Substitutions in a nanobody against an Azospirillum SRPBCC family protein

The target is an SRPBCC family protein from Azospirillum: MKAMLGVSALGALMVAATAPAMALEVREQATIKAPIEQVWKQIAPFCAIADWHPAVEGCTLRKTGGMQERDLALKGGGAIQERLVSVSAGKHRLRYTLLNGPLPVKNYSSTIRLGAVDARTTRVTWSSSFEASGASDAEARKTIAGIYTSGFEGLRKRLDSAQ

The starting nanobody, numbered sequentially rather than by an antibody scheme: QVKLQESGGGLVQPGGSLRLSCASSVPIAGSPETGWYRQAPGKQRELVAGINLFGYKNYADSVKGRFTISRDDAKNTVFLQMNSLTTEDTAVYYCNAAGWRSGTLGEYWGQGTQVTVSS

Backbone model:
Amino acid sequence: MKAMLGVSALGALMVAATAPAMALEVREQATIKAPIEQVWKQIAPFCAIADWHPAVEGCTLRKTGGMQERDLALKGGGAIQERLVSVSAGKHRLRYTLLNGPLPVKNYSSTIRLGAVDARTTRVTWSSSFEASGASDAEARKTIAGIYTSGFEGLRKRLDSAQ
Amino acid sequence: QVKLQESGGGLVQPGGSLRLSCASSVPIAGSPETGWYRQAPGKQRELVAGINLFGYKNYADSVKGRFTISRDDAKNTVFLQMNSLTTEDTAVYYCNAAGWRSGTLGEYWGQGTQVTVSS
């Protein structure tokens, strides 16, 4: 008579396996009117973000335990510390994580990836996963998306050939 | 035309509270700098509170612990919660934001809202 109870227990396990509500994703894209290698040259150095992102005033490289890190000085105050995860010139992909900063997120990891649209035009994809911290999910998503879109405007200003 | 519109000013007794709001006609998400300034009669305009693109908040020393800036990017609105007001807080309060317009970063100001702290 215990086989009928096993079916009921399987139903309860499905309820207990509810998806984690904490993981959020942001993905923003833009096109830059420049060849992919020109865009890559501007993005790949880990501190180059201070040259193209209008909200970043400065950047300092540092190594901690053999890992490359950057300290960003922010327009309007505050600082961000980030750690490089990987750089792939062949894939035009940069990955990094957040160590510390005023952002309303935790467990933040991010990727910048380039793709050629044609010989003179590059698609930039900036994406991340994280959990909201000190803000709602909607507020955290919008903060991160705003950082990415502001960065794209800075890249266009710096790199677009038809400016 | 980008417009910033302040509201929530008025007359309040010392020790009272007000909440200022600044509504924007364009998205303020992505703004590198957003904040509140004030100007008392015969004085220069001074920063009261700012919040940057990354959520970092800064305050003038004279308002620290009493005022709180926040923003709601979904509502295109910036707020200033003002507690424990004194007569020295009497001023016109202005909302200020930087914003993108056709690939150019511009600076925008509201018209101001009067705050008067008086017995």

Nothing here has been tested in the laboratory, so all structures and binding effects are computed predictions.

Variant 1. Problem: The starting design is the incumbent, or best so far. What follows from changing its CDR2 by Y to V at position 56 and N to Q at position 58? Solution: Predicted affinity is about the same, and the incumbent stays. Binder Y56 lies against target G77, G78 and P102; valine keeps all but G78. The longer Q58 hydrogen-bonds to the backbone of target G76, which N58 only grazes. The loss and gain may offset each other.

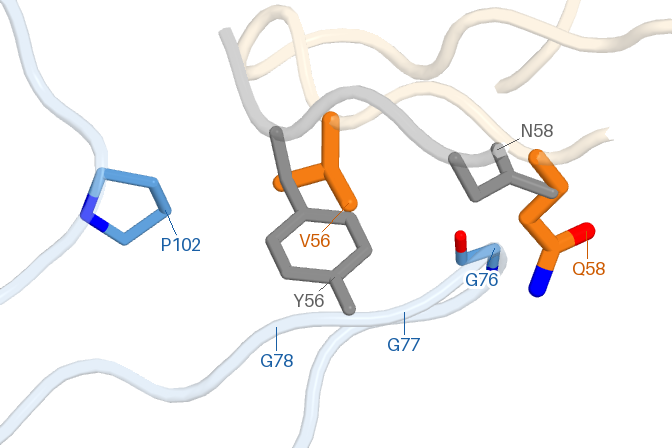
Y to V at 56 and N to Q at 58 with target G76, G77, G78 and P102; old side chains are gray, new ones orange and target residues blue. Each close-up shows one of several predicted models, with close polar atoms joined by dashes; the description keeps to bonds found in a majority of the models.

Variant 2. Problem: How does the nanobody fare with L to F at position 53 and Y to R at position 56? Solution: It is predicted to bind far worse and is dropped. Binder L53 rests on target A55 and I147, but the variant has no reliable pose. A ring may crowd that spot, or arginine may suit the glycine and proline surface under binder 56 poorly.

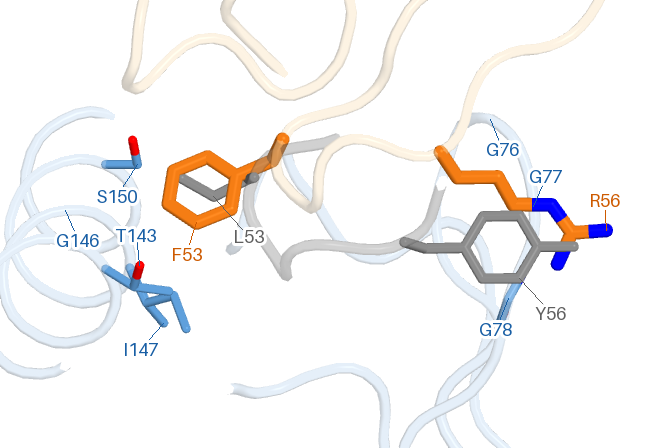
L to F at 53 and Y to R at 56, with target G76 to G78, G146 and I147.

Variant 3. Problem: What comes of G to L at position 30, in CDR1, with F to Y at position 54, in CDR2? Solution: Predicted affinity decreases sharply, so the incumbent stands. Binder G30 skims target G146 and S150, while F54 sits among target A55, L74, I80, L103 and I147. The variant cannot be placed with confidence. Either added bulk at 30 or a hydroxyl in that hydrophobic pocket could be responsible.

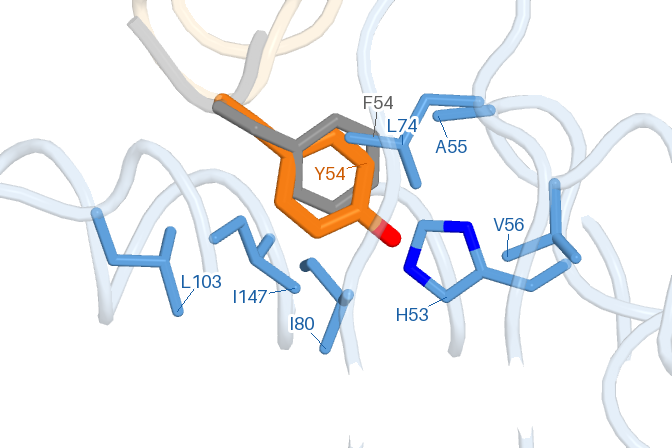
F to Y at 54, with target A55, L74, I80, L103 and I147.

Variant 4. Problem: What if F to Y at position 54 is paired with N to D at position 58? Solution: This pair is predicted to be severely damaging and is discarded. No dependable pose emerges. Binder D58 would bring a charge near target G76, but tyrosine is common to this variant and the previous one, which suggests, without proving, that the pocket disfavors its hydroxyl.

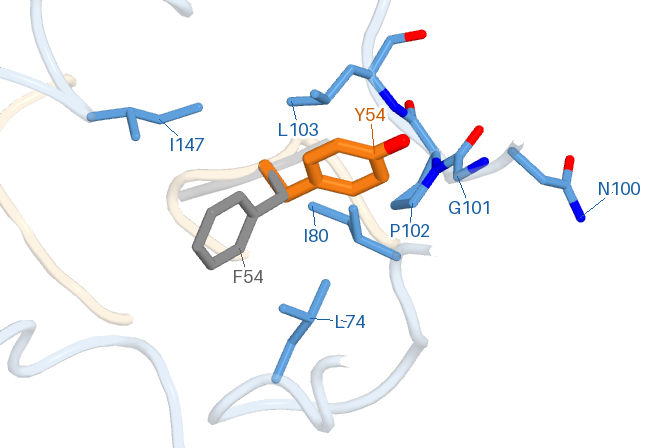
F to Y at 54, overlaid on the earlier design's pose, with target L74, I80, L103 and I147.

Variant 5. Problem: How do L to F at position 53 and Y to K at position 56 compare with the incumbent? Solution: The variant is predicted to bind much worse and is set aside. Its placement is too uncertain to show contacts. As in variant 2, a bulkier residue at binder 53 accompanies a positive charge at 56, so their effects remain entangled.

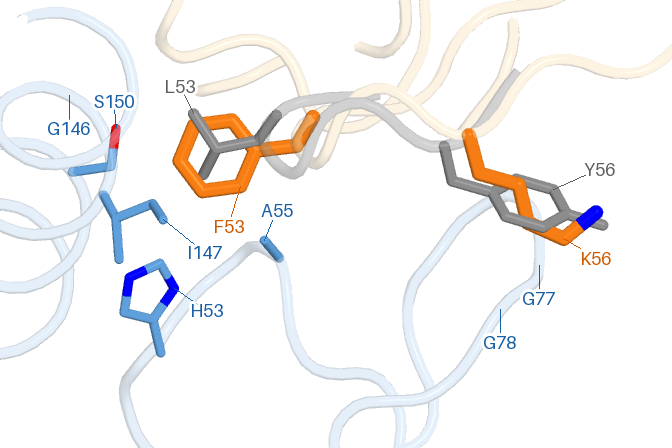
L to F at 53 and Y to K at 56, with target A55, G77, G78 and I147.

Variant 6. Problem: What is the effect of P to I at position 32, in CDR1, with W to L at position 100, in CDR3? Solution: Predicted affinity increases, making this the incumbent. Binder P32 hardly reaches target A55 and K75, whereas isoleucine packs against both and against P54. Binder E33 also gains a hydrogen bond to the target G76 backbone. Binder L100 gives up tryptophan's contacts with target P54 and E153, so better CDR1 packing plausibly outweighs that loss.

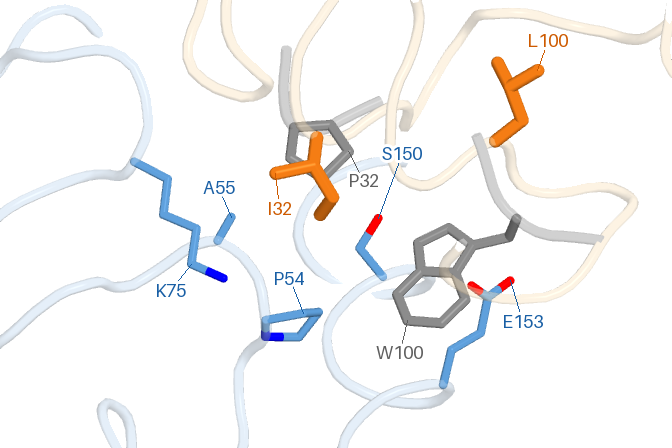
P to I at 32 and W to L at 100, with target P54, A55, K75 and E153.

Variant 7. Problem: What does Y to D at position 56 do alone? Solution: It is predicted to be highly damaging and is not kept. Binder Y56 covers target G77, G78 and P102; with aspartate, no trustworthy pose remains. These target residues offer no countercharge, so a small carboxylate probably sheds water for little return.

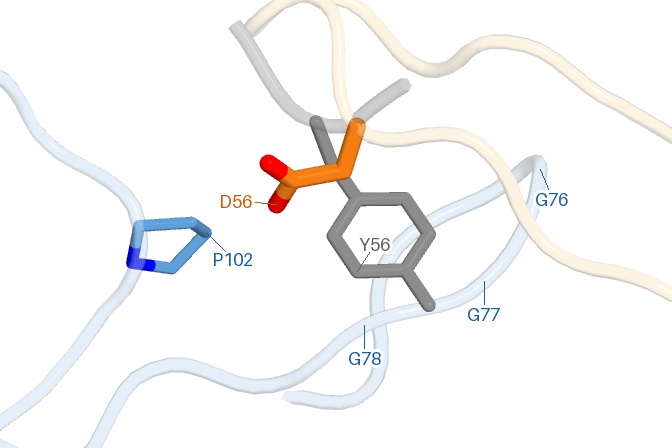
Y to D at 56, with target G76 to G78 and P102.

Variant 8. Problem: What happens with G to Y at position 30 and F to G at position 54? Solution: Predicted affinity decreases steeply, and the incumbent remains. The pose is unresolved. Glycine at binder 54 would leave the pocket around target L74 and L103 empty, a likely cost, though the large ring at 30 may contribute.

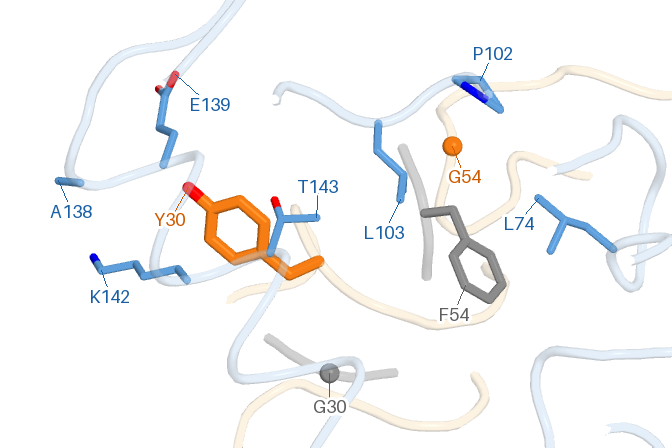
F to G at 54 and G to Y at 30, with target L74, L103, K142 and T143.

Variant 9. Problem: How does the design respond to A to S at position 29, in CDR1, and F to I at position 54? Solution: It is predicted to bind better, and both substitutions carry forward. Binder S29 meets target K142, where alanine has no lasting contact. Binder I54 keeps target L74, L103 and I147, trading A55 and I80 for P102 and T143. The hydrogen bond to the target G76 backbone passes from binder E33 to N58. A branched hydrophobe may fit the pocket better, but this pair cannot establish that.

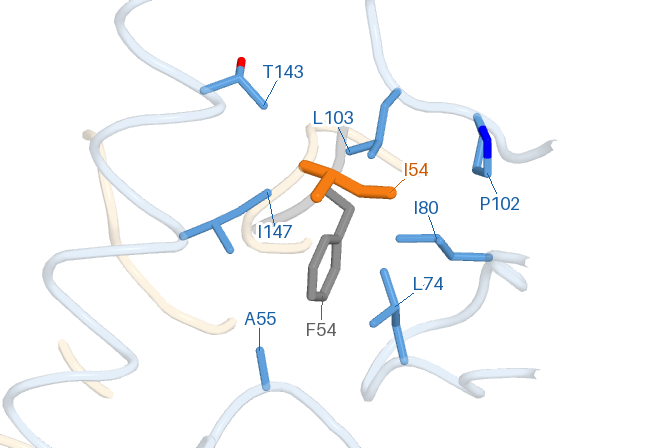
F to I at 54, with target A55, L74, I80, P102, L103, T143 and I147.

Variant 10. Problem: What results from I to V at position 32? Solution: The substitution is predicted to be tolerated, with no real change, and isoleucine stays. In this incumbent, binder I32 contacts target P54 and A55; valine holds both and touches K75. Either branched side chain seems adequate.

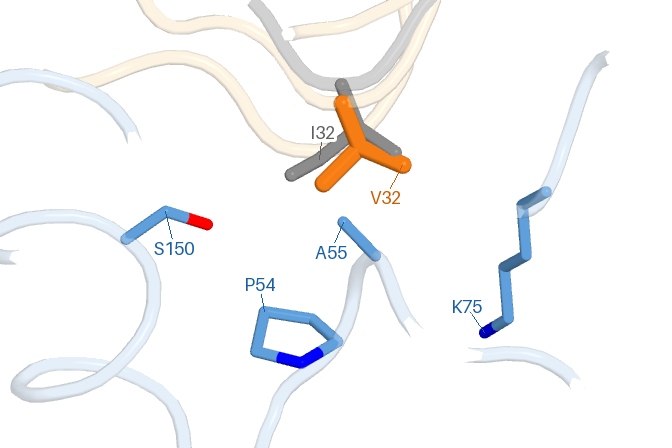
I to V at 32, with target P54, A55 and K75.

Variant 11. Problem: What follows from Y to S at position 56 with R to K at position 101, in CDR3? Solution: The variant is predicted to bind far worse and is rejected. It has no convincing pose. Since binder R101 makes no stable target contact, the likelier cause is that small, polar serine cannot replace tyrosine against target G77, G78 and P102.

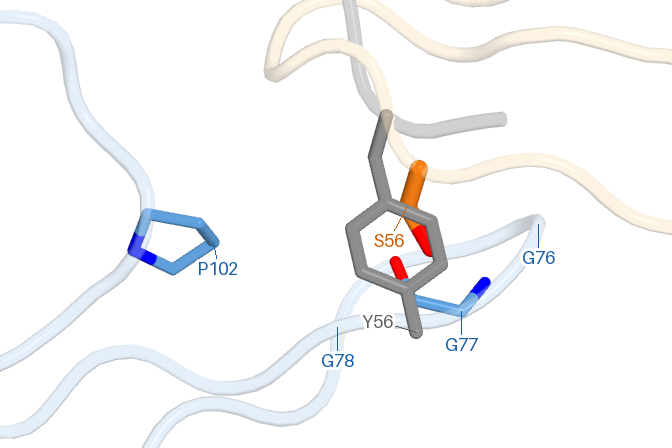
Y to S at 56, with target G76 to G78 and P102.

Variant 12. Problem: And if Y to S at position 56 comes with N to M at position 58? Solution: A large decrease in affinity is predicted, leaving the incumbent in place. The pose is again uncertain. Besides the loss of the ring at binder 56, methionine lacks the amide with which N58 can hydrogen-bond to the target G76 backbone. Either could matter.

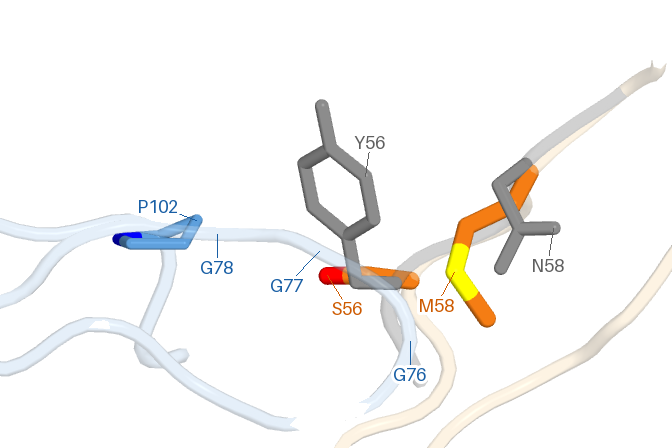
Y to S at 56 and N to M at 58, overlaid on the earlier design's pose, with target G76 to G78 and P102.

Variant 13. Problem: What do Y to R at position 56 and S to F at position 102, in CDR3, bring? Solution: Together they are predicted to be strongly damaging, and neither is kept. Binder R56 retains only target G77, and neither residue at binder 102 engages the target steadily. The nanobody shifts: its I32 gains target S150 and its R101 gains K142, but its I54 loses I147 and its N58 loses the bond to G76. The new contacts apparently cannot make up for a loosened CDR2.

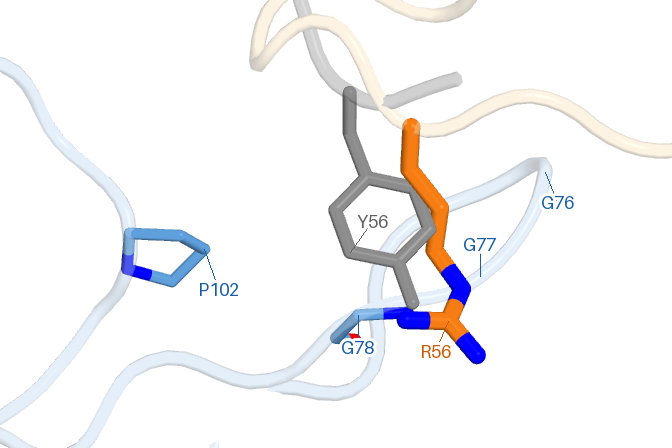
Y to R at 56, with target G76 to G78 and P102.

Variant 14. Problem: What is the outcome of E to L at position 33, in CDR1, with S to G at position 102? Solution: The pair is predicted to be advantageous and joins the incumbent. Binder E33 only brushes target G76, while leucine packs against K75, perhaps along the nonpolar stem of that lysine. Binder G102 just reaches target E153, and binder L105 loses target P54. Neither substitution is tested alone, so credit cannot be assigned.

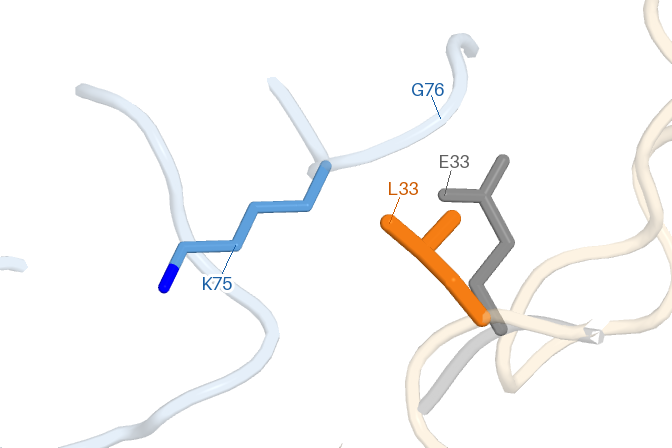
E to L at 33, with target K75 and G76.

Variant 15. Problem: What does G to P at position 30 do? Solution: The nanobody is predicted to bind better, and proline is retained. Binder G30 makes a backbone hydrogen bond to target S150; proline exchanges this for packing against G146 in the same helix. Binder L33 gains target G76, and binder T104 hydrogen-bonds to target E153. The compact ring may stiffen CDR1 in a useful shape.

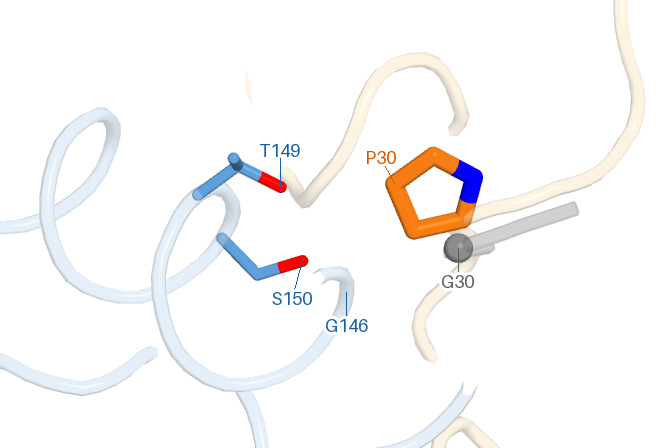
G to P at 30, with target G146, T149 and S150.

Variant 16. Problem: What happens on making I to F at position 54? Solution: Predicted affinity decreases, so isoleucine stays. Binder F54 regains target A55 and I80 but loses P102, and binder L100 picks up target P54 and E153. However, binder L33 leaves target G76, framework D73 loses its salt bridge to target K142, and binder T104 loses its bond to E153. The ring seems to seat the nanobody differently, at a cost elsewhere.

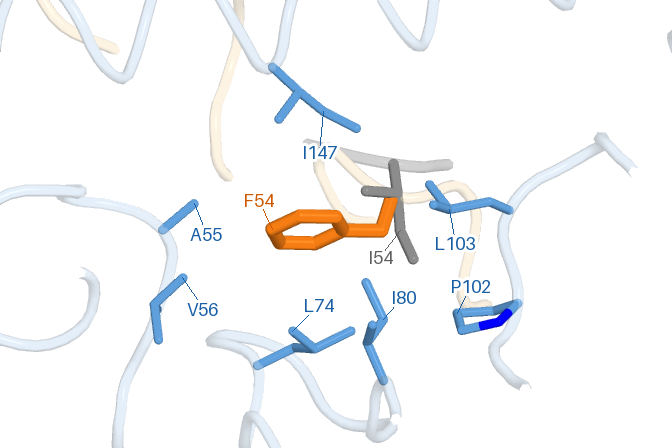
I to F at 54, with target A55, L74, I80, P102, L103 and I147.

Variant 17. Problem: What about I to V at position 28, in CDR1, alongside I to F at position 54? Solution: This variant is predicted to bind worse and is not adopted. Neither residue at binder 28 holds a target contact. Binder P30, N58 and L100 gain target S150, G76 and P54 respectively, but the losses at binder L33, D73 and T104 recur, pointing again to phenylalanine.

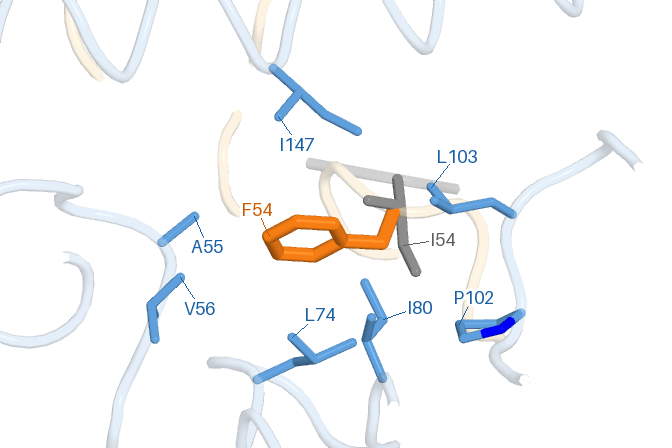
I to F at 54 in variant 17, with target A55, L74, I80, P102, L103 and I147.

The best design is variant 15, predicted to bind far better than the start, with a confidently modelled interface. It carries S29, P30, I32, L33, I54, L100 and G102: QVKLQESGGGLVQPGGSLRLSCASSVPISPSILTGWYRQAPGKQRELVAGINLIGYKNYADSVKGRFTISRDDAKNTVFLQMNSLTTEDTAVYYCNAAGLRGGTLGEYWGQGTQVTVSS

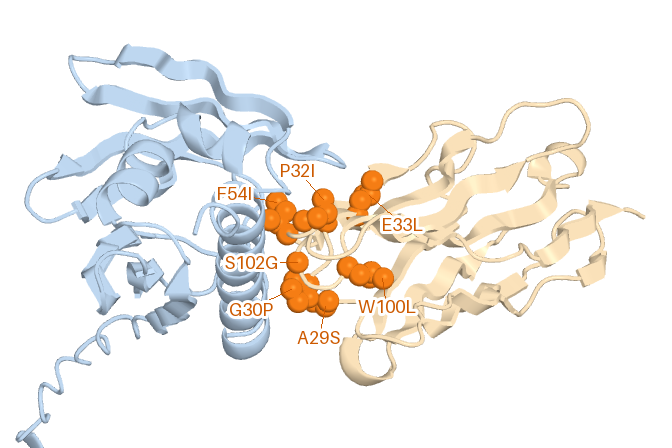
The final complex, with the target pale blue, the binder pale orange and side chains that differ from the start as orange spheres.

Against this target, the predictions favor a largely hydrophobic CDR2. Binder 54 fills the pocket of target L74, P102, L103 and I147, where isoleucine does better than phenylalanine. Binder L53 rests on target A55 and I147, and binder N52 hydrogen-bonds to the backbone of target K75 and G77. Binder 56 needs a nonpolar face for target G77 to G78 and P102: tyrosine serves, and valine is tolerated alongside Q58.

In CDR1, they favor proline at 30 against target G146, isoleucine or valine at 32 against target P54, A55 and K75, and probably leucine at 33 beside target G76. Binder D73 and T104 add polar links to target K142 and E153.

They disfavor charged or small polar residues at binder 56, most clearly aspartate. Tyrosine or glycine at 54, phenylalanine at 53 and large side chains at 30 also look best avoided, though each appears only alongside another substitution.